# Reading a three-helix minibinder against glycerol-3-phosphate cytidylyltransferase, one mutant at a time

The target is bacterial glycerol-3-phosphate cytidylyltransferase, and the binder is a 76-residue minibinder. All structures here are computed, and every shift in binding is a model's prediction, not a measurement.

Target sequence: MLANETDKHWKIGYVSGSFDLFHIGHLRLLQRAKSRCDFLIAGVLTDELIFKHKGKVPVIPLNERMEIIESIKYVDKVDITTPDIIPKIEAWKKLKFDVMFTGDDHVGELYEEKILNGVGVDLIFFPYTKERSTTGIRKELAK

Starting design: MSAEERLDYNVKKYAADAQSLYDIYSKEFEAMGGDIMSERFVQYFGEKSDEYFSKQPVEDPRMIWAVIYMWLMSIR

A model of the two together, with the target as the first chain:
């Protein structure tokens, strides 16, 4: 029975995030996501959206965060994650991804997940690497 | 038919039902002190709509949350 459990592989994958203060945790998330799909799209949150949800202005502005992510070998395309009501459904209509990957304790809004499942998008959670986080970097710098 | 074409079709097909549910549940939510422009209302309206549609035959029941959300955004 366990020999029949295989990792599913999708054509188009999507992962969104702030990607502020890029670190190894971000890289491993993108690597794991790319290993599960043929084409990986990274959605980069706008500064406004990050502030609205986290109460903090990102350290690195959007254009620079996008350029950094675009240079990562696992990322095939970068897109801007649009404003906040349900940006993932709007991204799906534009990009037609088959799977969304999330790599932290964030499980998303309940209704967002139901909406995406309803249009045939699978949702995959990857446990976070605990070694580095943007929050942890900010804390070290504030010492 | 693509998932997006089916979504668009079902939004139109169920628009009258969505309007009727909205007329009821927006008033109920406001009466409880809620903000109908909030994410909490999106969750509330989705839950009430899902309950309504679960009691009758619908063409694509898995899409109901997507249908209701897209309809709600279309009137804002």
């Amino acid at each position: 029975m366990l020999a029949n459990e295989t990792d599913k592989h999708w054509k188009i994958g999507y992962v969104s995030g702030s990607f502020d203060l890029f670190h190894i945790g971000h890289l491993r998330l993108l690597q794991r996501a790319k290993s599960r799909c043929d084409f990986l799209i990274a959605g980069v949150l706008t500064d406004e959206l990050i502030f609205k949800h986290k109460g903090k202005v990102p350290v690195i502005p959007l254009n620079e965060r996008m350029e950094i992510i675009e240079s990562i070998k696992y990322v095939d395309k970068v897109d801007i994650t649009t404003p906040d009501i349900i940006p993932k459904i709007e991204a799906w209509k534009k990009l037609k991804f088959d799977v969304m990957f999330t790599g932290d304790d964030h499980v998303g809004e309940l209704y967002e997940e139901k909406i995406l499942n309803g249009v045939g998008v699978d949702l995959i959670f990857f446990p976070y690497t605990k070694e580095r986080s943007t929050t942890g970097i900010r804390k070290e710098l504030a010492k | 038919m693509s998932a997006e074409e089916r979504l668009d079709y079902n939004v139109k097909k169920y628009a009258a039902d969505a309007q009727s549910l909205y007329d009821i549940y927006s008033k109920e939510f406001e009466a409880m002190g809620g903000d109908i422009m909030s994410e909490r209302f999106v969750q509330y309206f989705g839950e009430k709509s899902d309950e309504y549609f679960s009691k009758q035959p619908v063409e694509d029941p898995r899409m109901i949350w997507a249908v209701i959300y897209m309809w709600l955004m279309s009137i804002r």

The starting design places three helices against the target. On helix 1, the binder's Ala3 and Glu4 lie against the target's Trp92, and Glu4 also reaches Lys93 and forms a salt bridge with Lys96. On helix 2, Val42 and Gln43 rest on the target's Tyr111. Helix 3 contributes most: Trp65 covers Tyr111, Lys114 and Ile115, Ala66 sits on Ile115, Tyr69 spans Ile85, Ile86, Ile89 and Ile115 with a hydrogen bond to the backbone of Ile86, and Met73 touches Ile85. The patch is therefore mostly greasy and aromatic, with lysines around it.

Each mutant below is built on the working design, meaning the best one so far.

## 1. Alanine 66 to glutamine

Ala66 is a small helix 3 residue in contact with the target's Ile115. How does a longer, polar side chain do there?

The mutant is expected to be a much weaker binder, so the starting design remains the working design. The model cannot place this mutant reliably, so there are no new contacts to read. A plausible reason is that glutamine is both bulkier and more polar than a spot beside isoleucine favors.

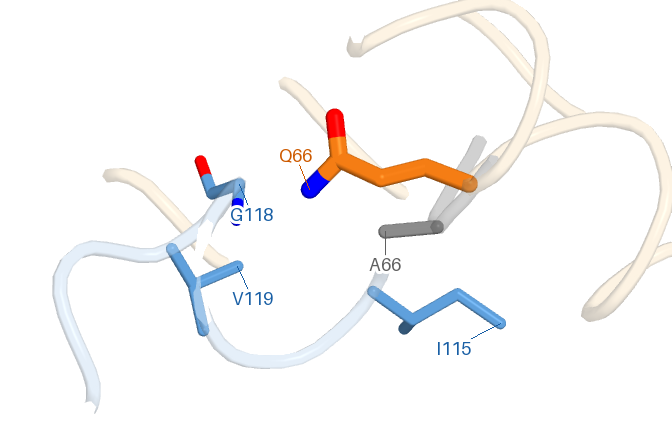
Alanine 66 to glutamine, with the old side chain in gray, the new one in orange and the target's Ile115, Gly118 and Val119 in blue. In every panel, a dashed line is a polar contact in that particular model; a bond that most other predictions lack is treated as absent in the text.

## 2. Methionine 73 to phenylalanine

Met73, further along helix 3, touches the target's Ile85. The mutation swaps a flexible greasy side chain for a rigid aromatic one.

The modelled interface deteriorates, and the mutant is set aside. Phe73 actually touches more of the target: Ile85, Ile86 and Tyr111. Nearby, though, the binder's Tyr69 gives up Ile86 and Ile89 and moves onto Tyr111. Perhaps the larger ring gains its contacts at Tyr69's expense.

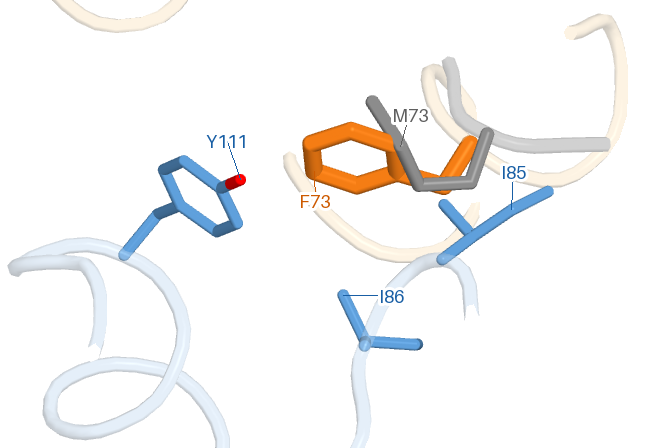
Methionine 73 to phenylalanine, with the old binder laid onto the new pose, near the target's Ile85, Ile86 and Tyr111.

## 3. Alanine 3 to arginine, glutamate 4 to methionine, tryptophan 65 to leucine

Two mutations fall on helix 1, where Ala3 touches Trp92 and Glu4 holds Trp92, Lys93 and Lys96. The third replaces Trp65, which covers Tyr111, Lys114 and Ile115.

By the model, this mutant is far less likely to bind, and the working design stands. No dependable pose comes out of it. Methionine cannot form Glu4's salt bridge and leucine lacks tryptophan's broad ring, so either could contribute, but the three changes cannot be separated.

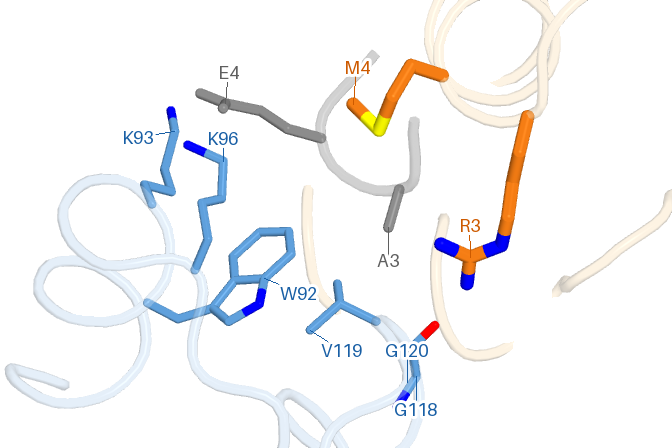
Alanine 3 to arginine and glutamate 4 to methionine, laid onto the earlier design's pose, near the target's Trp92, Lys93, Lys96, Gly118, Val119 and Gly120.

## 4. Tryptophan 65 to tyrosine, alanine 66 to leucine, methionine 73 to leucine

All three mutations are on helix 3. Trp65 covers Tyr111, Lys114 and Ile115, Ala66 touches Ile115, and Met73 touches Ile85.

The modelled interface deteriorates severely, and nothing is carried forward. Again the binding pose is too uncertain to interpret. Leucine 66 is greasy but larger than alanine, so size may matter at that position; the combination leaves this unproven.

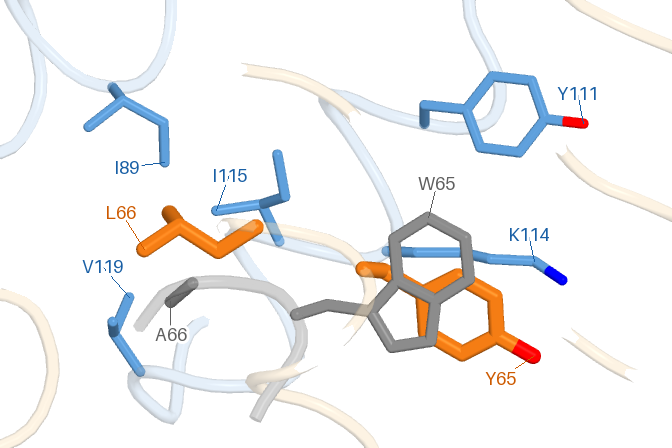
Tryptophan 65 to tyrosine and alanine 66 to leucine, near the target's Ile89, Tyr111, Lys114, Ile115 and Val119.

## 5. Methionine 63 to glutamine

Met63, near the start of helix 3, makes only slight contact with the target's Gly118. Glutamine is similar in length but can hydrogen-bond.

The prediction is essentially unchanged, and the working design keeps its methionine. Gln63 does rest on Gly118 and hydrogen-bonds to its backbone. One likely reading is that a single polar contact at the margin adds little.

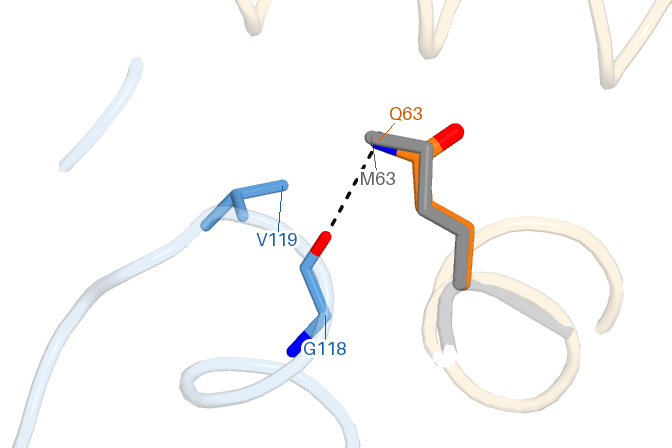
Methionine 63 to glutamine, near the target's Gly118 and Val119.

## 6. Aspartate 8 to methionine, glutamate 39 to threonine, alanine 66 to leucine

Asp8 on helix 1 only grazes Lys93, and Glu39 on helix 2 only grazes Ile85 and Tyr111. Ala66 has the firmer contact, on Ile115.

This mutant is expected to be a much weaker binder, and it is dropped. Its pose is not trustworthy. Two acidic residues near a lysine-bearing surface are gone and alanine 66 is enlarged; any of these might hurt, and the result does not say which.

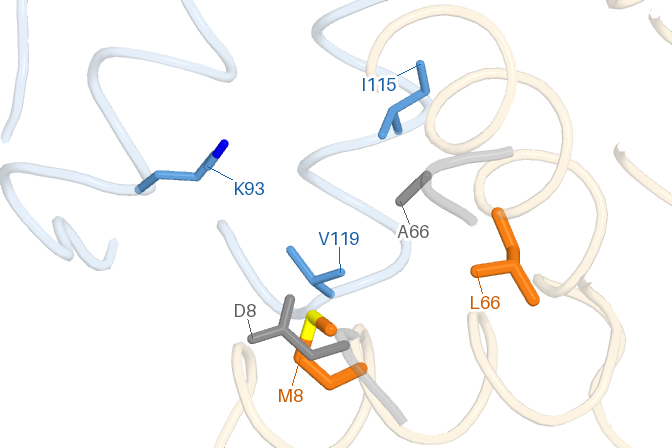
Alanine 66 to leucine and aspartate 8 to methionine, near the target's Lys93, Ile115 and Val119.

## 7. Leucine 7 to alanine

Leu7 on helix 1 has only light contact with the target's Trp92 and Val119. Alanine keeps the greasy character but removes most of the side chain.

By the model, the mutant is far less likely to bind, so leucine stays. The old contacts do not account for so large a drop, and the mutant has no reliable pose to consult. Lost greasy bulk is a tentative explanation.

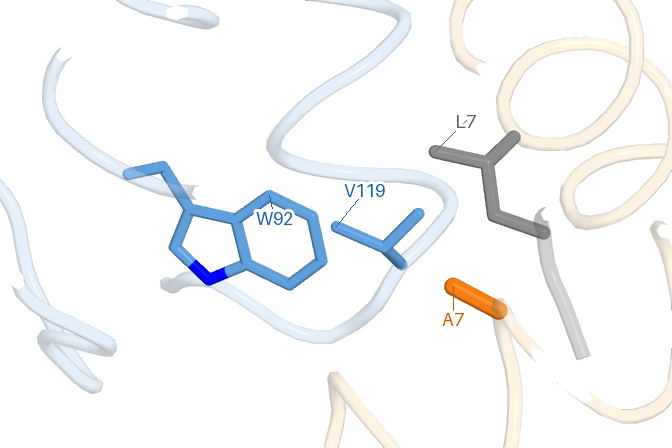
Leucine 7 to alanine, near the target's Trp92 and Val119.

## 8. Tryptophan 65 to glutamate

Trp65 covers Tyr111, Lys114 and Ile115. Here it gives way to a smaller, negatively charged residue.

The modelled interface improves, and this mutant becomes the working design. Glu65 keeps only Lys114, whose opposite charge may suit it. The binder also shifts: Leu7 now rests on Ile89 and Val119, and Tyr69 reaches Tyr111 while leaving Ile86 and Ile89. Gln43 lets go of Tyr111. The benefit may come from the new pose as much as from the glutamate.

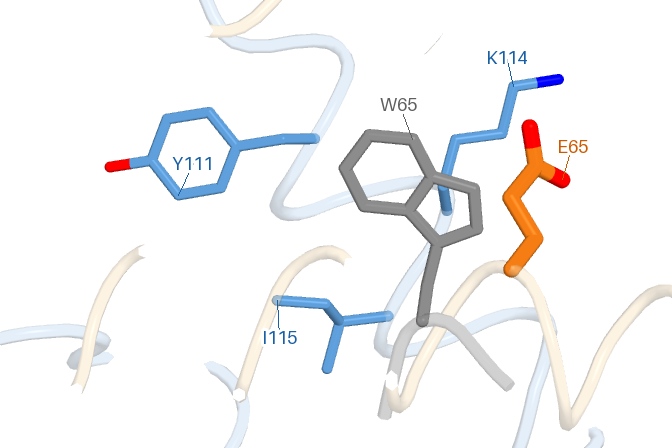
Tryptophan 65 to glutamate, near the target's Tyr111, Lys114 and Ile115.

## 9. Arginine 62 to proline

In the working design, Arg62 on helix 3 lies against the target's Asn117 and forms a salt bridge with Asp122.

The mutant is expected to be a much weaker binder, and arginine is kept. Pro62 merely grazes Gly118. Ala3 picks up Val119, while Leu7 loses Ile89. Proline carries no charge to pair with Asp122 and fits poorly inside helices, so both effects may count.

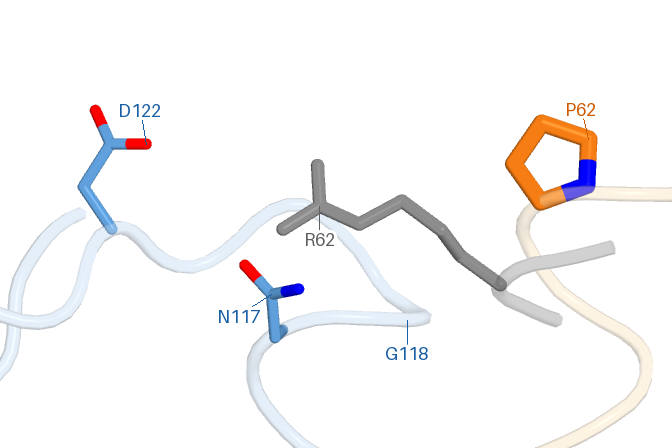
Arginine 62 to proline, near the target's Asn117, Gly118 and Asp122.

## 10. Glutamate 4 to lysine, leucine 7 to valine, glutamate 65 to glutamine

Glu4 contacts Trp92 and Lys93 and pairs with Lys96. Leu7 rests on Ile89 and Val119, and Glu65 on Lys114.

The modelled interface deteriorates sharply, leaving the working design as it was. The model offers no firm pose. Lysine 4 would bring positive charge toward Lys93 and Lys96, a probable penalty, though the other two mutations may share the blame.

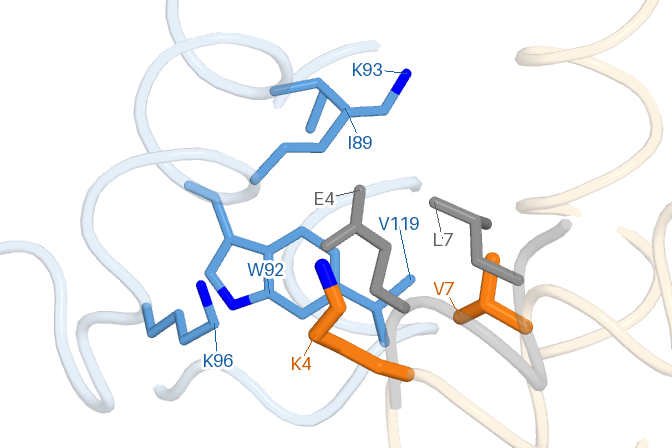
Glutamate 4 to lysine and leucine 7 to valine, near the target's Ile89, Trp92, Lys93, Lys96 and Val119.

## 11. Glutamate 39 to aspartate

Glu39 on helix 2 has no steady contact with the target in the working design. Aspartate keeps the charge on a shorter side chain.

The mutant is predicted to bind about as well as before, and glutamate is retained. Asp39 has no steady contact either, which fits the flat result.

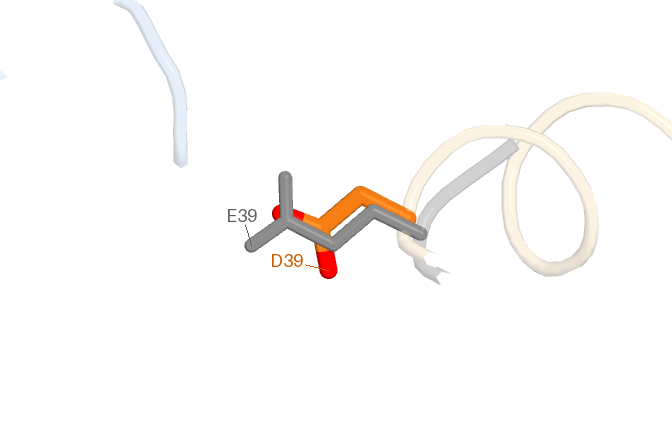
Glutamate 39 to aspartate, with no target residue close enough to be drawn.

## 12. Methionine 70 to glutamate

Met70 on helix 3 touches the target's Ile86 and Ile115. The mutation puts a negative charge in its place.

By the model, this mutant is far less likely to bind, and methionine stays. Glu70 gains a salt bridge with Lys93 but sits near the like-charged Glu90. The pose moves too: Leu7 loses Ile89 and Val119, and Tyr69 trades Tyr111 for Ile89, while Glu65 gains Ile115. In this setting, the salt bridge probably does not repay the lost greasy contact.

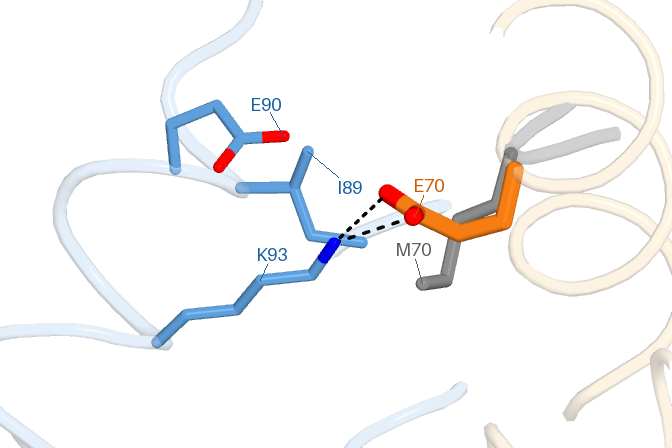
Methionine 70 to glutamate, with the old binder laid onto the new pose, near the target's Ile89, Glu90 and Lys93.

## 13. Glycine 46 to leucine, glutamate 65 to tryptophan, methionine 70 to glutamate

Gly46 on helix 2 has no steady contact, Glu65 touches Lys114, and Met70 touches Ile86 and Ile115. Two of these positions become large and greasy; the third takes the charge seen in the previous mutant.

This mutant is expected to be a stronger binder, and it becomes the working design. Leu46 lands on Tyr111, and Trp65 again covers Tyr111, Lys114 and Ile115. Glu70 touches Ile89 and pairs with Lys93, still close to Glu90. Gln43 regains Tyr111 and Tyr69 regains Ile89, though Leu7 loses its contacts and Tyr69 leaves Lys114. Added greasy cover on Tyr111 may offset the cost of Glu70, but the three cannot be credited separately.

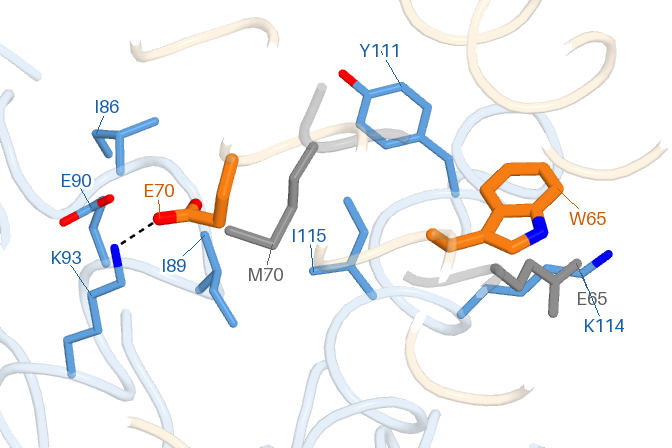
Methionine 70 to glutamate and glutamate 65 to tryptophan, near the target's Ile86, Ile89, Glu90, Lys93, Tyr111, Lys114 and Ile115.

## 14. Tyrosine 69 to arginine

Tyr69, central on helix 3, touches Ile89, Tyr111 and Ile115. Arginine is long enough to reach, but charged.

The modelled interface deteriorates, and tyrosine remains. Arg69 keeps both isoleucines and gains a salt bridge with Glu90, yet it loses Tyr111 and sits near the like-charged Lys93. Glu4 also lets go of Lys93. An aromatic side chain seems to suit this greasy spot better.

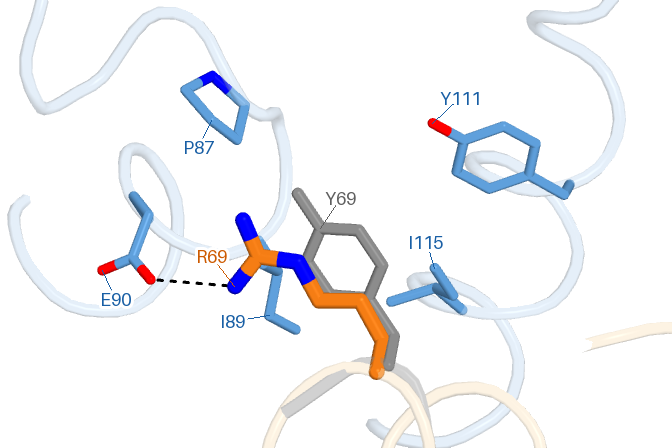
Tyrosine 69 to arginine, near the target's Pro87, Ile89, Glu90, Tyr111 and Ile115.

## 15. Glutamate 4 to glutamine, glutamate 39 to arginine, valine 42 to phenylalanine

Glu4 contacts Trp92 and Lys93 and pairs with Lys96. Glu39 now hydrogen-bonds to Tyr111, which Val42 also touches.

The mutant is expected to be a much weaker binder and is not kept. Gln4 retains only Trp92. Arg39 hydrogen-bonds to Tyr111 and to the backbone of Asp84 and Ile85, but lies near the like-charged Lys52. Phe42 reaches Ile85, Ile86 and Tyr111, while Trp65 and Ala66 lose Ile115. The lost Lys96 salt bridge is one likely cost among several.

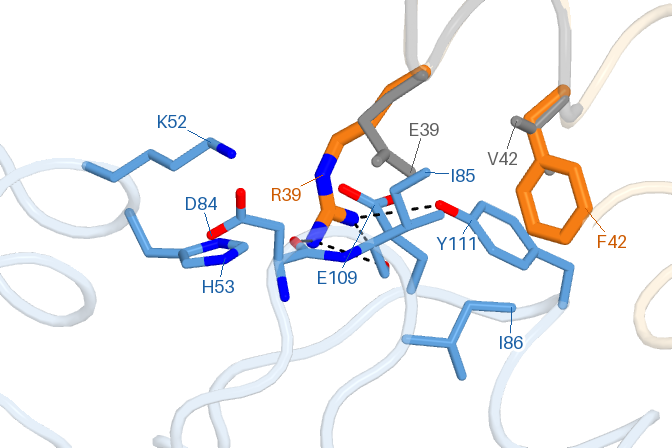
Glutamate 39 to arginine and valine 42 to phenylalanine, with the old binder laid onto the new pose, near the target's Lys52, His53, Asp84, Ile85, Ile86, Glu109 and Tyr111.

## 16. Valine 42 to phenylalanine

This takes one mutation from the previous mutant alone. Val42 rests on Tyr111.

By the model, the mutant is less likely to bind, and valine is kept. Phe42 only skims Tyr111, and Tyr69 leaves that residue for Pro87 and the backbone of Ile86. The bigger ring may simply fit less well.

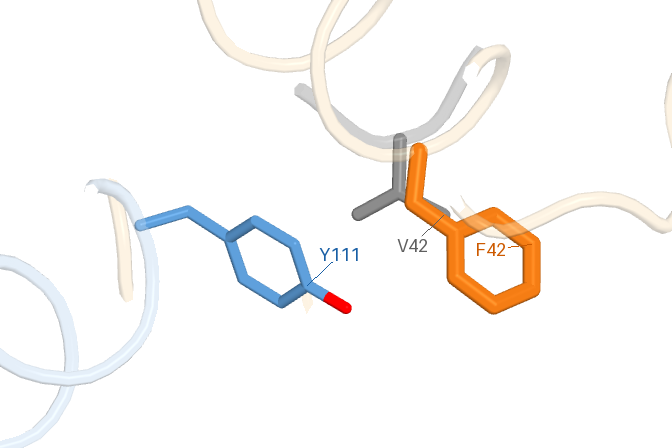
Valine 42 to phenylalanine, near the target's Tyr111.

## 17. Leucine 46 to isoleucine

Leu46 rests on Tyr111. Isoleucine is equally greasy but branched differently.

The prediction barely moves, and leucine stays in the working design. Ile46 keeps Tyr111, though Trp65 loses Ile115. Similar size and greasiness probably explain the tie.

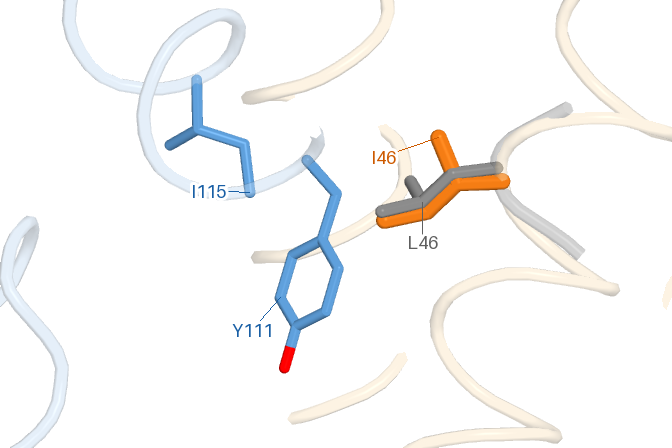
Leucine 46 to isoleucine, near the target's Tyr111 and Ile115.

## The final design

The overall best is the mutant from trial 13. It differs from the starting design at just two positions, Leu46 and Glu70, because Trp65 was replaced and then restored. It is predicted to bind far more strongly than the start, with a confidently modelled interface.

Final design: MSAEERLDYNVKKYAADAQSLYDIYSKEFEAMGGDIMSERFVQYFLEKSDEYFSKQPVEDPRMIWAVIYEWLMSIR

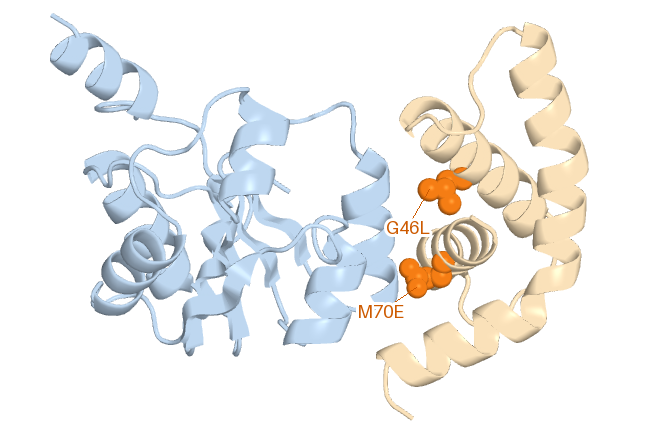
The whole final complex, with the target in pale blue, the binder in pale orange and the side chains that differ from the start as orange spheres.

## What this target wants from a binder

The predictions favor greasy and aromatic cover over the target's Tyr111, Ile115 and Ile89. Tyr69 is central to it, and arginine there is predicted to be worse despite a new salt bridge. Val42 is preferred to phenylalanine, so more bulk is not always better. At position 46, leucine and isoleucine look interchangeable. Position 66 seems to want something small: glutamine alone is much worse, and leucine appears only in failing combinations.

Position 65 depends on its surroundings. Glutamate is favored over tryptophan in the starting design, yet tryptophan returns in the best combination. Position 70 is similar: glutamate is poor by itself but present in the final design, so its own contribution remains open.

On helix 1, an acidic residue at position 4 suits Lys93 and Lys96, although every replacement was tested alongside others. Leu7 should keep its bulk, even where its contacts look slight. Arg62 is worth keeping for Asp122, and proline is best avoided there. Polar changes at the margin, such as glutamine 63, are predicted to matter little.